# Reading a Nanobody Interface on a Plant WPP Domain

The target is a WPP domain-containing protein from the conifer family Araucariaceae, and the sequence shown may be only one domain of it.

Target sequence: MAASQFSFSLWPPSERTRAAVVERMEKTLSSPSVLSKKYGQFDTEQAYSVAKRIEEEAFAASKDAATSESGDNGSHVLQFYSKEISKRMLEAAKSHASNQNTPHDNHSVSQEGAPNPATQASDS

The binder is a nanobody, a small single-domain antibody that usually holds its target through three loops, CDR1, CDR2 and CDR3. Residues are numbered sequentially along each chain, not by an antibody scheme.

Starting binder sequence: QVQLQESGGGLVQPGGSLRLSCAASGTIFIILYEGWYRQAPGKERELVASILSDVRKKYAESVEGRFTISRDNVKNTLYLQMNSLKPEDTAMYYCRDQVTGSWGQGTQVTVSS

Modelled complex:
Amino acid sequence: MAASQFSFSLWPPSERTRAAVVERMEKTLSSPSVLSKKYGQFDTEQAYSVAKRIEEEAFAASKDAATSESGDNGSHVLQFYSKEISKRMLEAAKSHASNQNTPHDNHSVSQEGAPNPATQASDS
Amino acid sequence: QVQLQESGGGLVQPGGSLRLSCAASGTIFIILYEGWYRQAPGKERELVASILSDVRKKYAESVEGRFTISRDNVKNTLYLQMNSLKPEDTAMYYCRDQVTGSWGQGTQVTVSS
């Protein structure tokens, strides 16, 4: 038996929910955080533009997952959506670090690592 | 990998308040669906509160009106404000990332009469 969950629809998110996700991404990218500490902060305008793109891409990918698998109340699709967002945020942060910090404390991140974290201890 | 760290538990008198925190660390940057669970000795672990990224919040009936779930997106920290605590709230409290299925290690809340 799965752990209990409250009864409400998780998928698809409303327009308001999607906007909130974009705003959270923007703030995470443009504020001090684990991510920005490692890869550099985006300025606010750039963070919003990137967040908007990431959310749109993640949502589209998740619609495809939704048609291939019917979850209980949409929780599996929401999990996929969240994972897609996180992966794309990491990729964007790495790309940002390559472009931004070249002049001084330059740590070229052109090394195409898989998105695997350095701490390969996976959730498995 | 995500590591979740709960804190803020402790011993409190009935009617008191505590605020639990769950700090996420690691490479996961956005947690969209989160919950607080609790498990009293000899009982099943039960969902107490959940939050979907856009502030859609739900609570178990036993805590509604007394507990508030919230999040600080900059610190990537989930909170559970517990007011008007009762002895029945005594339990180990766990945060959970509903997306990855990851659990914290728990923080003990004891409400002594």
């Amino acid at each position: 038996m799965a752990a209990s969950q409250f009864s409400f629809s998780l998928w698809p998110p409303s327009e308001r929910t999607r906007a909130a996700v974009v705003e959270r991404m923007e703030k995470t990218l443009s504020s001090p955080s684990v991510l920005s500490k490692k890869y550099g902060q985006f300025d606010t305008e750039q963070a919003y533009s990137v967040a908007k793109r990431i959310e749109e891409e993640a949502f589209a990918a998740s619609k495809d997952a939704a048609t291939s698998e019917s979850g209980d109340n949409g929780s599996h699709v929401l999990q996929f959506y969240s994972k897609e967002i996180s992966k794309r945020m990491l990729e964007a942060a790495k790309s940002h670090a390559s472009n931004q910090n070249t002049p001084h404390d330059n740590h070229s991140v052109s090394q195409e690592g898989a998105p695997n974290p350095a701490t390969q201890a996976s959730d498995s | 990998q995500v590591q979740l760290q709960e804190s803020g538990g402790g011993l409190v008198q009935p009617g008191g308040s505590l605020r639990l925190s769950c700090a996420a660390s690691g490479t996961i940057f956005i947690i969209l669906y989160e919950g607080w669970y609790r498990q009293a000795p000899g009982k099943e672990r039960e969902l107490v509160a959940s939050i979907l990224s856009d502030v859609r919040k739900k609570y178990a009936e036993s805590v509604e009106g007394r507990f508030t779930i919230s999040r600080d997106n900059v610190k990537n920290t989930l909170y559970l404000q517990m007011n008007s605590l009762k002895p029945e709230d005594t339990a180990m409290y766990y945060c959970r990332d509903q997306v990855t299925g990851s659990w914290g290690q728990g923080t003990q809340v004891t409400v002594s009469s």

Every structure and every binding outcome here is computed, not measured in a laboratory.

The starting site combines helical surface with a greasy loop. On the target's helices, Thr17 and Arg24 lie near Gln79, Ser82, Ile85, Ser86 and Met89. The loop offers Phe6, Phe8 and Leu10. The binder's CDR1 covers much of the helical part, while CDR2 reaches both the loop and Thr17. Each variant below is compared with the reference, meaning the best design so far.

## 1. Variant D54V

Binder Asp54, in CDR2, hydrogen-bonds to target Thr17 and rests against it. The change puts a greasy valine there. Does predicted binding to the target drop?

Prediction: Yes, it drops. Val54 loses the hydrogen bond and only grazes target Ala20. Valine cannot replace aspartate's charge or polarity, which probably accounts for the loss. The reference stays as it was.

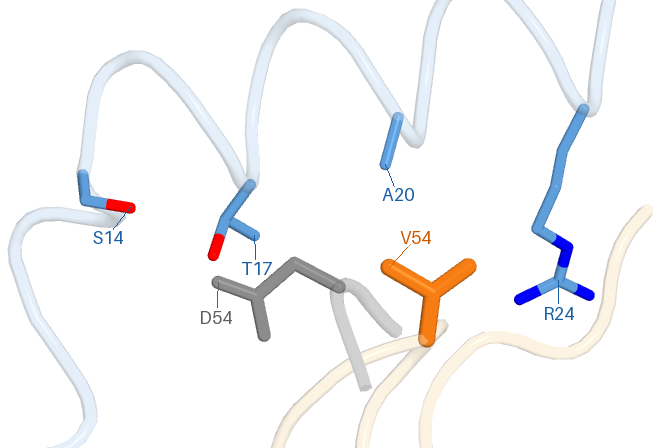
Close-up of D54V, with the old side chain in gray, the new one in orange and target residues Ser14, Thr17, Ala20 and Arg24 in blue. The close-ups each come from a single predicted structure, whose polar contacts are dashed; only those that persist from model to model count as bonds in the text.

## 2. Variant S53L

Binder Ser53, also in CDR2, makes only slight contact with target Thr17 and Val21. The change brings in a larger, greasy leucine. What is your best estimate: does S53L strengthen, weaken or preserve binding to the target?

Prediction: Preserves it, by this estimate. Leu53 sits more firmly against Thr17, and Arg96 and Gln98 of the binder gain contacts with target Ala3 and Gln5. The added contact perhaps brings little because threonine is partly polar. S53L is not carried forward.

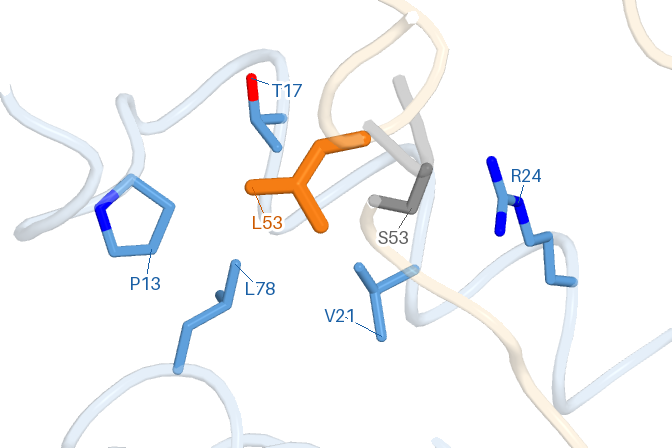
Close-up of S53L with target residues Pro13, Thr17, Val21, Arg24 and Leu78.

## 3. Variant F29M, Y33F

Two CDR1 changes come together. Binder Phe29 lightly touches target Ser86, while Tyr33 lies against Phe8 and Leu10. F29M swaps an aromatic ring for a flexible chain; Y33F removes only a hydroxyl. Which direction does predicted binding move?

Prediction: Downward. Met29 contacts Ser86 more fully, but Phe33 keeps Leu10 and loses Phe8. Binder Leu47, Ser50 and Lys58 also lose contacts with the target's loop region. That wider loosening may explain the decline, though the pair cannot show which change matters. The reference is unchanged.

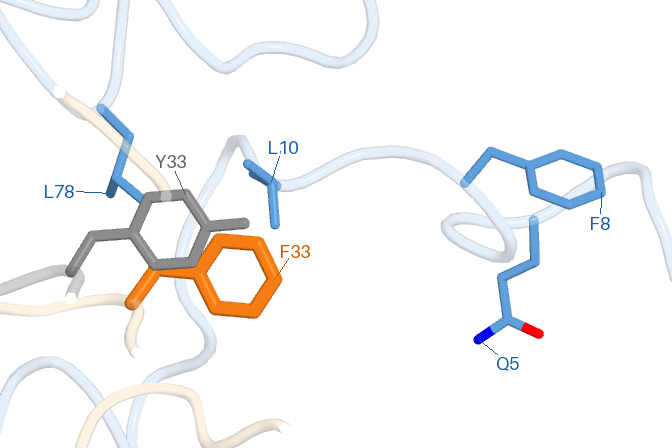
Close-up of Y33F with target residues Gln5, Phe8, Leu10 and Leu78.

## 4. Variant F29V

Binder Phe29 is changed again, this time alone and to the smaller valine. Its contact with target Ser86 is slight. Does predicted binding to the target drop?

Prediction: No, it climbs. Val29 touches Ser86 just as lightly, and the one new contact is distant: binder Val55 meets target Arg16. These contacts do not really explain the gain. F29V is carried forward into the new reference.

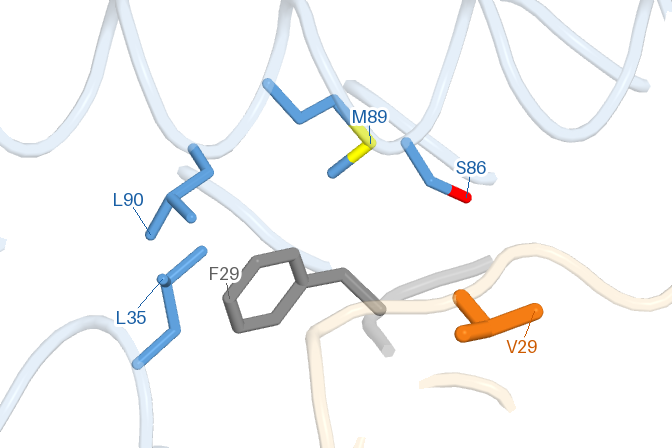
Close-up of F29V with target residues Leu35, Ser86, Met89 and Leu90.

## 5. Variant R56S

Binder Arg56, in CDR2, now lies only loosely near target Phe8. The change replaces its long, charged side chain with a short, polar one. Does R56S strengthen, weaken or preserve binding, at your best estimate?

Prediction: Weakens, by this estimate. Yet Ser56 contacts Phe8 more closely, Ser50 joins it there, and Tyr33 gains a hydrogen bond to the backbone of target Phe6. The visible contacts point the other way, so the cause stays open. Arg56 remains in the reference.

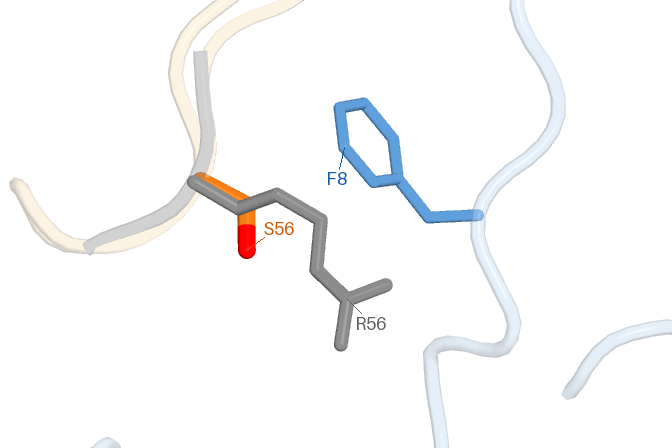
Close-up of R56S with target residue Phe8.

## 6. Variant R96Q

Binder Arg96, in CDR3, comes only marginally close to target Gln5. The change keeps a polar side chain but removes the positive charge. Which direction does predicted binding move with R96Q?

Prediction: Downward. Gln96 has no lasting contact with the target. Because Arg96 had so little to lose, the contacts offer no clear reason. The reference keeps its arginine.

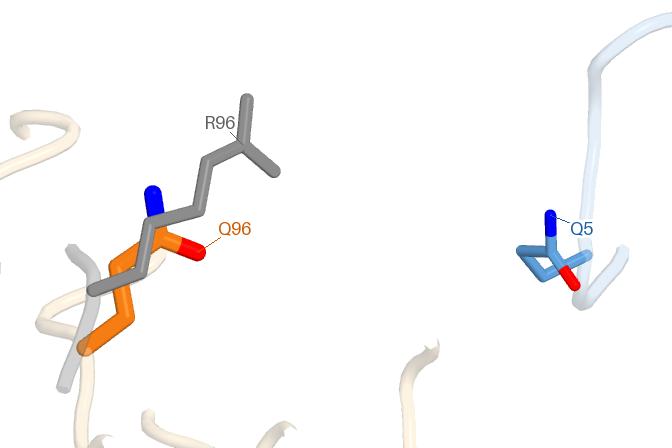
Close-up of R96Q with target residue Gln5.

## 7. Variant L32V, K58M

One change falls in CDR1 and one in CDR2. Binder Leu32 lies against target Val21, Tyr81 and Ser82; Lys58 lies along Phe6 and Phe8. L32V shortens a greasy side chain, and K58M removes a charge. Does predicted binding to the target drop?

Prediction: Yes, it drops, and by a large margin. The model no longer settles on a trustworthy placement, so no new contacts can be read. Lost reach at 32 or lost charge at 58 could contribute, but the pair cannot separate them. Neither change is kept.

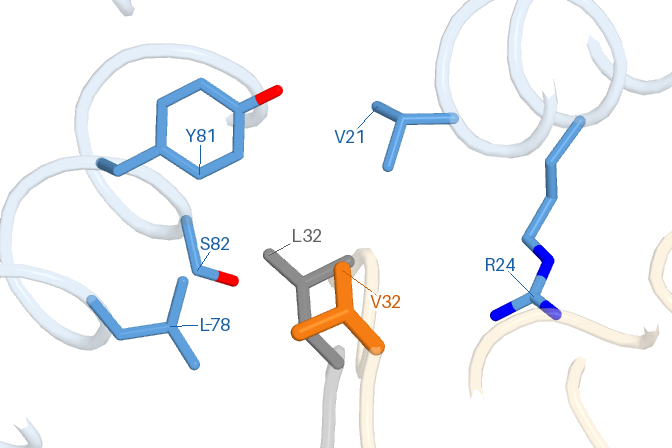
Close-up of L32V with target residues Val21, Arg24, Leu78, Tyr81 and Ser82.

## 8. Variant I31G

Binder Ile31, in CDR1, hydrogen-bonds to target Arg24 through its backbone. The change strips the side chain away altogether. Could you estimate whether I31G strengthens, weakens or preserves binding to the target?

Prediction: Weakens, by this estimate. Gly31 loses that hydrogen bond and merely brushes Arg24. Neighboring Ile30 gives up Met89 and a backbone hydrogen bond to Ser82, outweighing, it seems, new contacts made by Ile30, Asn76 and Val99. Glycine's flexibility may loosen this part of the loop. Ile31 stays in the reference.

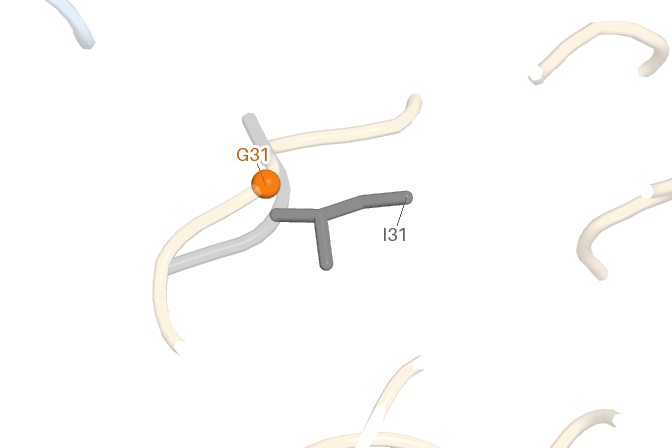
Close-up of I31G, with the old binder laid onto the new pose and no target residue close enough to be drawn.

## 9. Variant T100S

Binder Thr100, in CDR3, makes glancing contact with target Gln79. The change removes one methyl group and keeps the hydroxyl. Which direction does predicted binding move with T100S?

Prediction: Downward. Ser100 touches Gln79 as faintly as threonine did, so the contacts do not account for the decline. The reference stands.

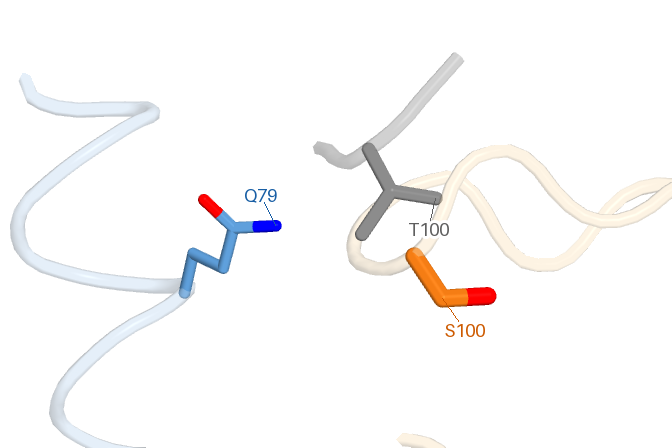
Close-up of T100S with target residue Gln79.

## 10. Variant I30V, D54Q

Binder Ile30, in CDR1, lies against target Arg24, Ile85 and Met89, with backbone hydrogen bonds to Ser82 and Ser86. Asp54, in CDR2, forms a salt bridge with Arg24 in the current reference. I30V trims the first; D54Q makes the second neutral. Does predicted binding to the target drop?

Prediction: Yes, it drops. Val30 loses Met89 and the hydrogen bond to Ser86. Gln54 loses the salt bridge and only skims Ala20. Both losses could matter, and their shares cannot be separated. Neither change is adopted.

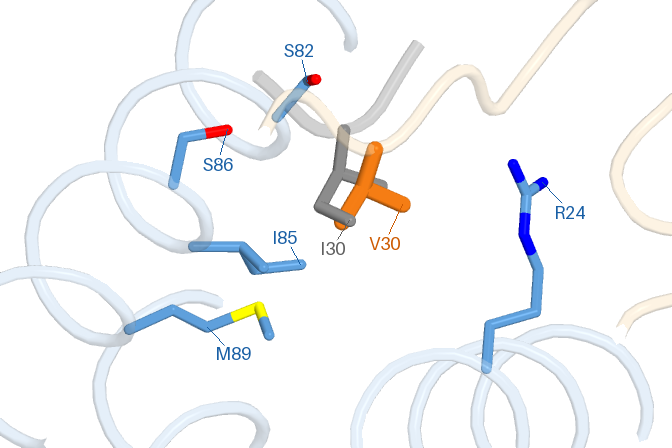
Close-up of I30V with target residues Arg24, Ser82, Ile85, Ser86 and Met89.

## 11. Variant I28Y, Q98M

Binder Ile28, in CDR1, rests against target Leu35 and Leu90. Gln98, in CDR3, makes a backbone hydrogen bond to Gln5. I28Y introduces a large aromatic ring, and Q98M a greasy chain. What is your best estimate: stronger, weaker or preserved binding to the target?

Prediction: Strengthens, by this estimate. Tyr28 spreads over Thr28, Val34, Leu35, Ser86 and Met89 of the target, while Met98 loses its hydrogen bond and sits loosely near Phe6. Tyrosine's larger surface is a likely contributor, though the pair shares the credit. Both changes enter the new reference.

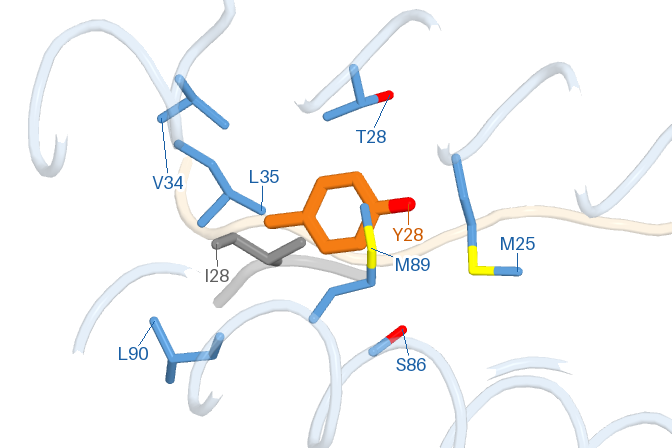
Close-up of I28Y with target residues Met25, Thr28, Val34, Leu35, Ser86, Met89 and Leu90.

## 12. Variant V55N

Binder Val55, in CDR2, lies against target Arg16. The change exchanges a greasy side chain for a polar one of similar size. Which direction does predicted binding move with V55N?

Prediction: Downward, and far. Asn55 holds no lasting contact with the target. Its polarity may suit this spot poorly, although one lost contact hardly explains so large a fall. Val55 is retained.

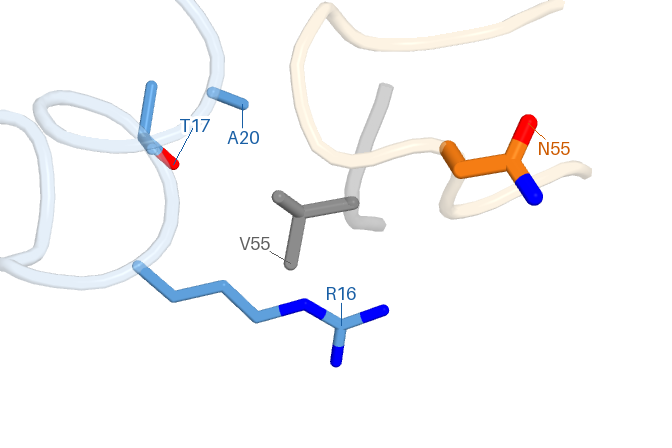
Close-up of V55N with target residues Arg16, Thr17 and Ala20.

## 13. Variant R56S, V99T

R56S returns, now with a change in CDR3. Binder Arg56 touches target Phe8 and hydrogen-bonds to the backbone of Ser9; Val99 lies against Leu78 and Gln79. V99T adds a hydroxyl at nearly the same size. Does predicted binding to the target drop?

Prediction: No, it climbs. The binder settles differently on the target. Thr99 hydrogen-bonds to Ser82 and also touches Lys83, while Val29 now meets Leu35, Ser86 and Met89. Ser56 has only slight contact with Thr17, and Tyr28 gives up several contacts. Threonine's polarity plausibly suits Ser82, but the gain belongs to the pair. Both changes are carried forward.

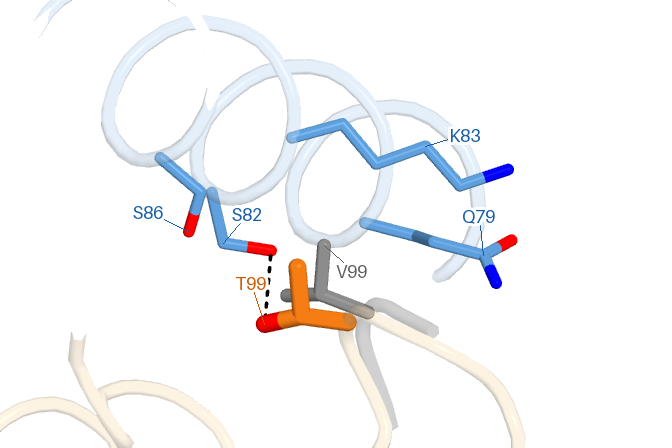
Close-up of V99T, with the old binder laid onto the new pose and target residues Gln79, Ser82, Lys83 and Ser86.

## 14. Variant V55F

Binder Val55 now lies against target Ala20. The change puts a much bulkier aromatic ring at the same CDR2 position. Would you estimate that V55F strengthens, weakens or preserves binding to the target?

Prediction: Weakens, by this estimate, and severely. The model finds no placement it can trust, so Phe55's contacts remain unknown. The ring may simply be too large for the space valine fills. The reference keeps Val55.

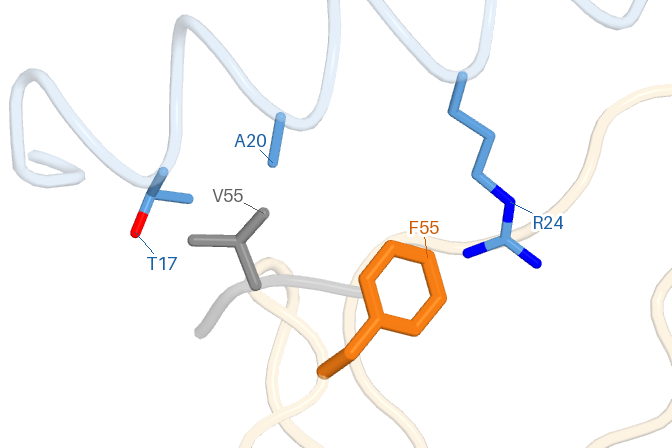
Close-up of V55F with target residues Thr17, Ala20 and Arg24.

## 15. Variant T27S, Y28T

Two neighboring CDR1 residues change. Binder Thr27 lightly touches target Val34, and Tyr28 lies more firmly against it. T27S removes a methyl group; Y28T removes an aromatic ring. Which direction does predicted binding move?

Prediction: Downward. Ser27 keeps its faint contact, but Thr28 is reduced to a faint one as well. Losing the broad tyrosine surface is the likelier reason, though the changes were not tested apart. Neither is kept.

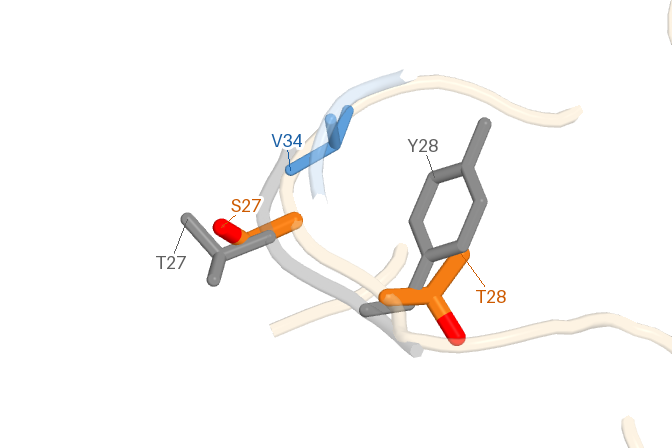
Close-up of T27S and Y28T with target residue Val34.

## 16. Variant Y33I, S53W

Binder Tyr33, in CDR1, lies against target Leu78 and Gln79. Ser53, in CDR2, now contacts Ala20 and Val21 and hydrogen-bonds to their backbone. Y33I removes an aromatic ring; S53W installs a very large one. Does predicted binding to the target drop?

Prediction: Yes, it drops steeply. Trp53 reaches Arg24, Met25 and Met89, while Ile33 meets Leu78 and Ser82. The whole binder shifts, and Val29 loses Leu35, Ser86 and Met89. Tryptophan's bulk probably cannot fit where serine sat, but Y33I may share the blame. The reference remains unchanged.

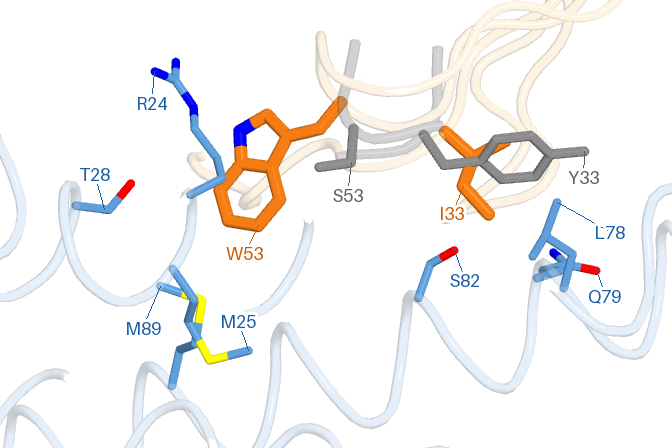
Close-up of S53W and Y33I with target residues Arg24, Met25, Thr28, Leu78, Gln79, Ser82 and Met89.

## The final design

The best design overall is the variant from section 13. It carries I28Y, F29V, R56S, Q98M and V99T, and is predicted to bind far better than the starting binder.

Final binder sequence: QVQLQESGGGLVQPGGSLRLSCAASGTYVIILYEGWYRQAPGKERELVASILSDVSKKYAESVEGRFTISRDNVKNTLYLQMNSLKPEDTAMYYCRDMTTGSWGQGTQVTVSS

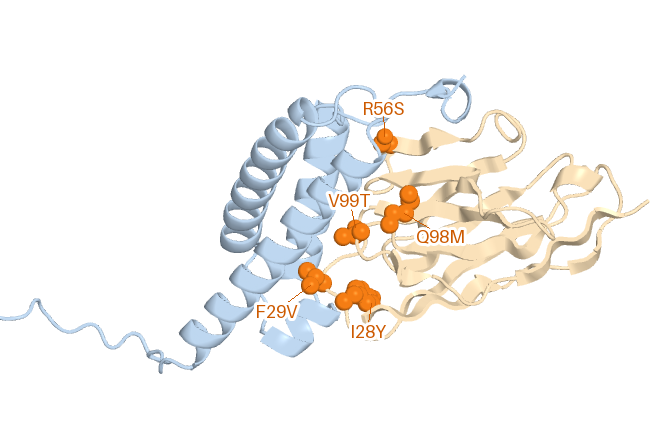
The whole final complex, with the target in pale blue, the binder in pale orange and the side chains that differ from the start as orange spheres.

## What this target wants from a binder

The predictions favor a CDR1 that covers the target's helices with greasy side chains. Val29 and Ile30 meet Met89, with Leu35 and Leu90 beside Val29 and Arg24 beside Ile30. Tyr28 adds aromatic surface at Val34. Ile31 is best kept, since glycine there costs predicted binding. Leu32 and Tyr33 also look worth keeping, but their replacements were tested only in pairs.

In CDR2, position 55 favors a small, greasy side chain: both polar asparagine and bulky phenylalanine are predicted to be very harmful. Position 53 suits small, polar serine in the final pose; leucine was neutral in an earlier one, and tryptophan did badly alongside Y33I. Position 54 favors aspartate, whose negative charge can pair with target Arg24, as both neutral replacements did worse. Lys58 is a cautious keep.

In CDR3, a small, polar threonine at 99 suits Ser82, though it was tested only with R56S. That serine did worse alone in an earlier reference, so position 56 depends on its surroundings. Arg96 and Thr100 are also favored, for reasons the contacts do not show.

Above all, the predictions advise against bulk or misplaced polarity at position 55, and against giving up Asp54's charge.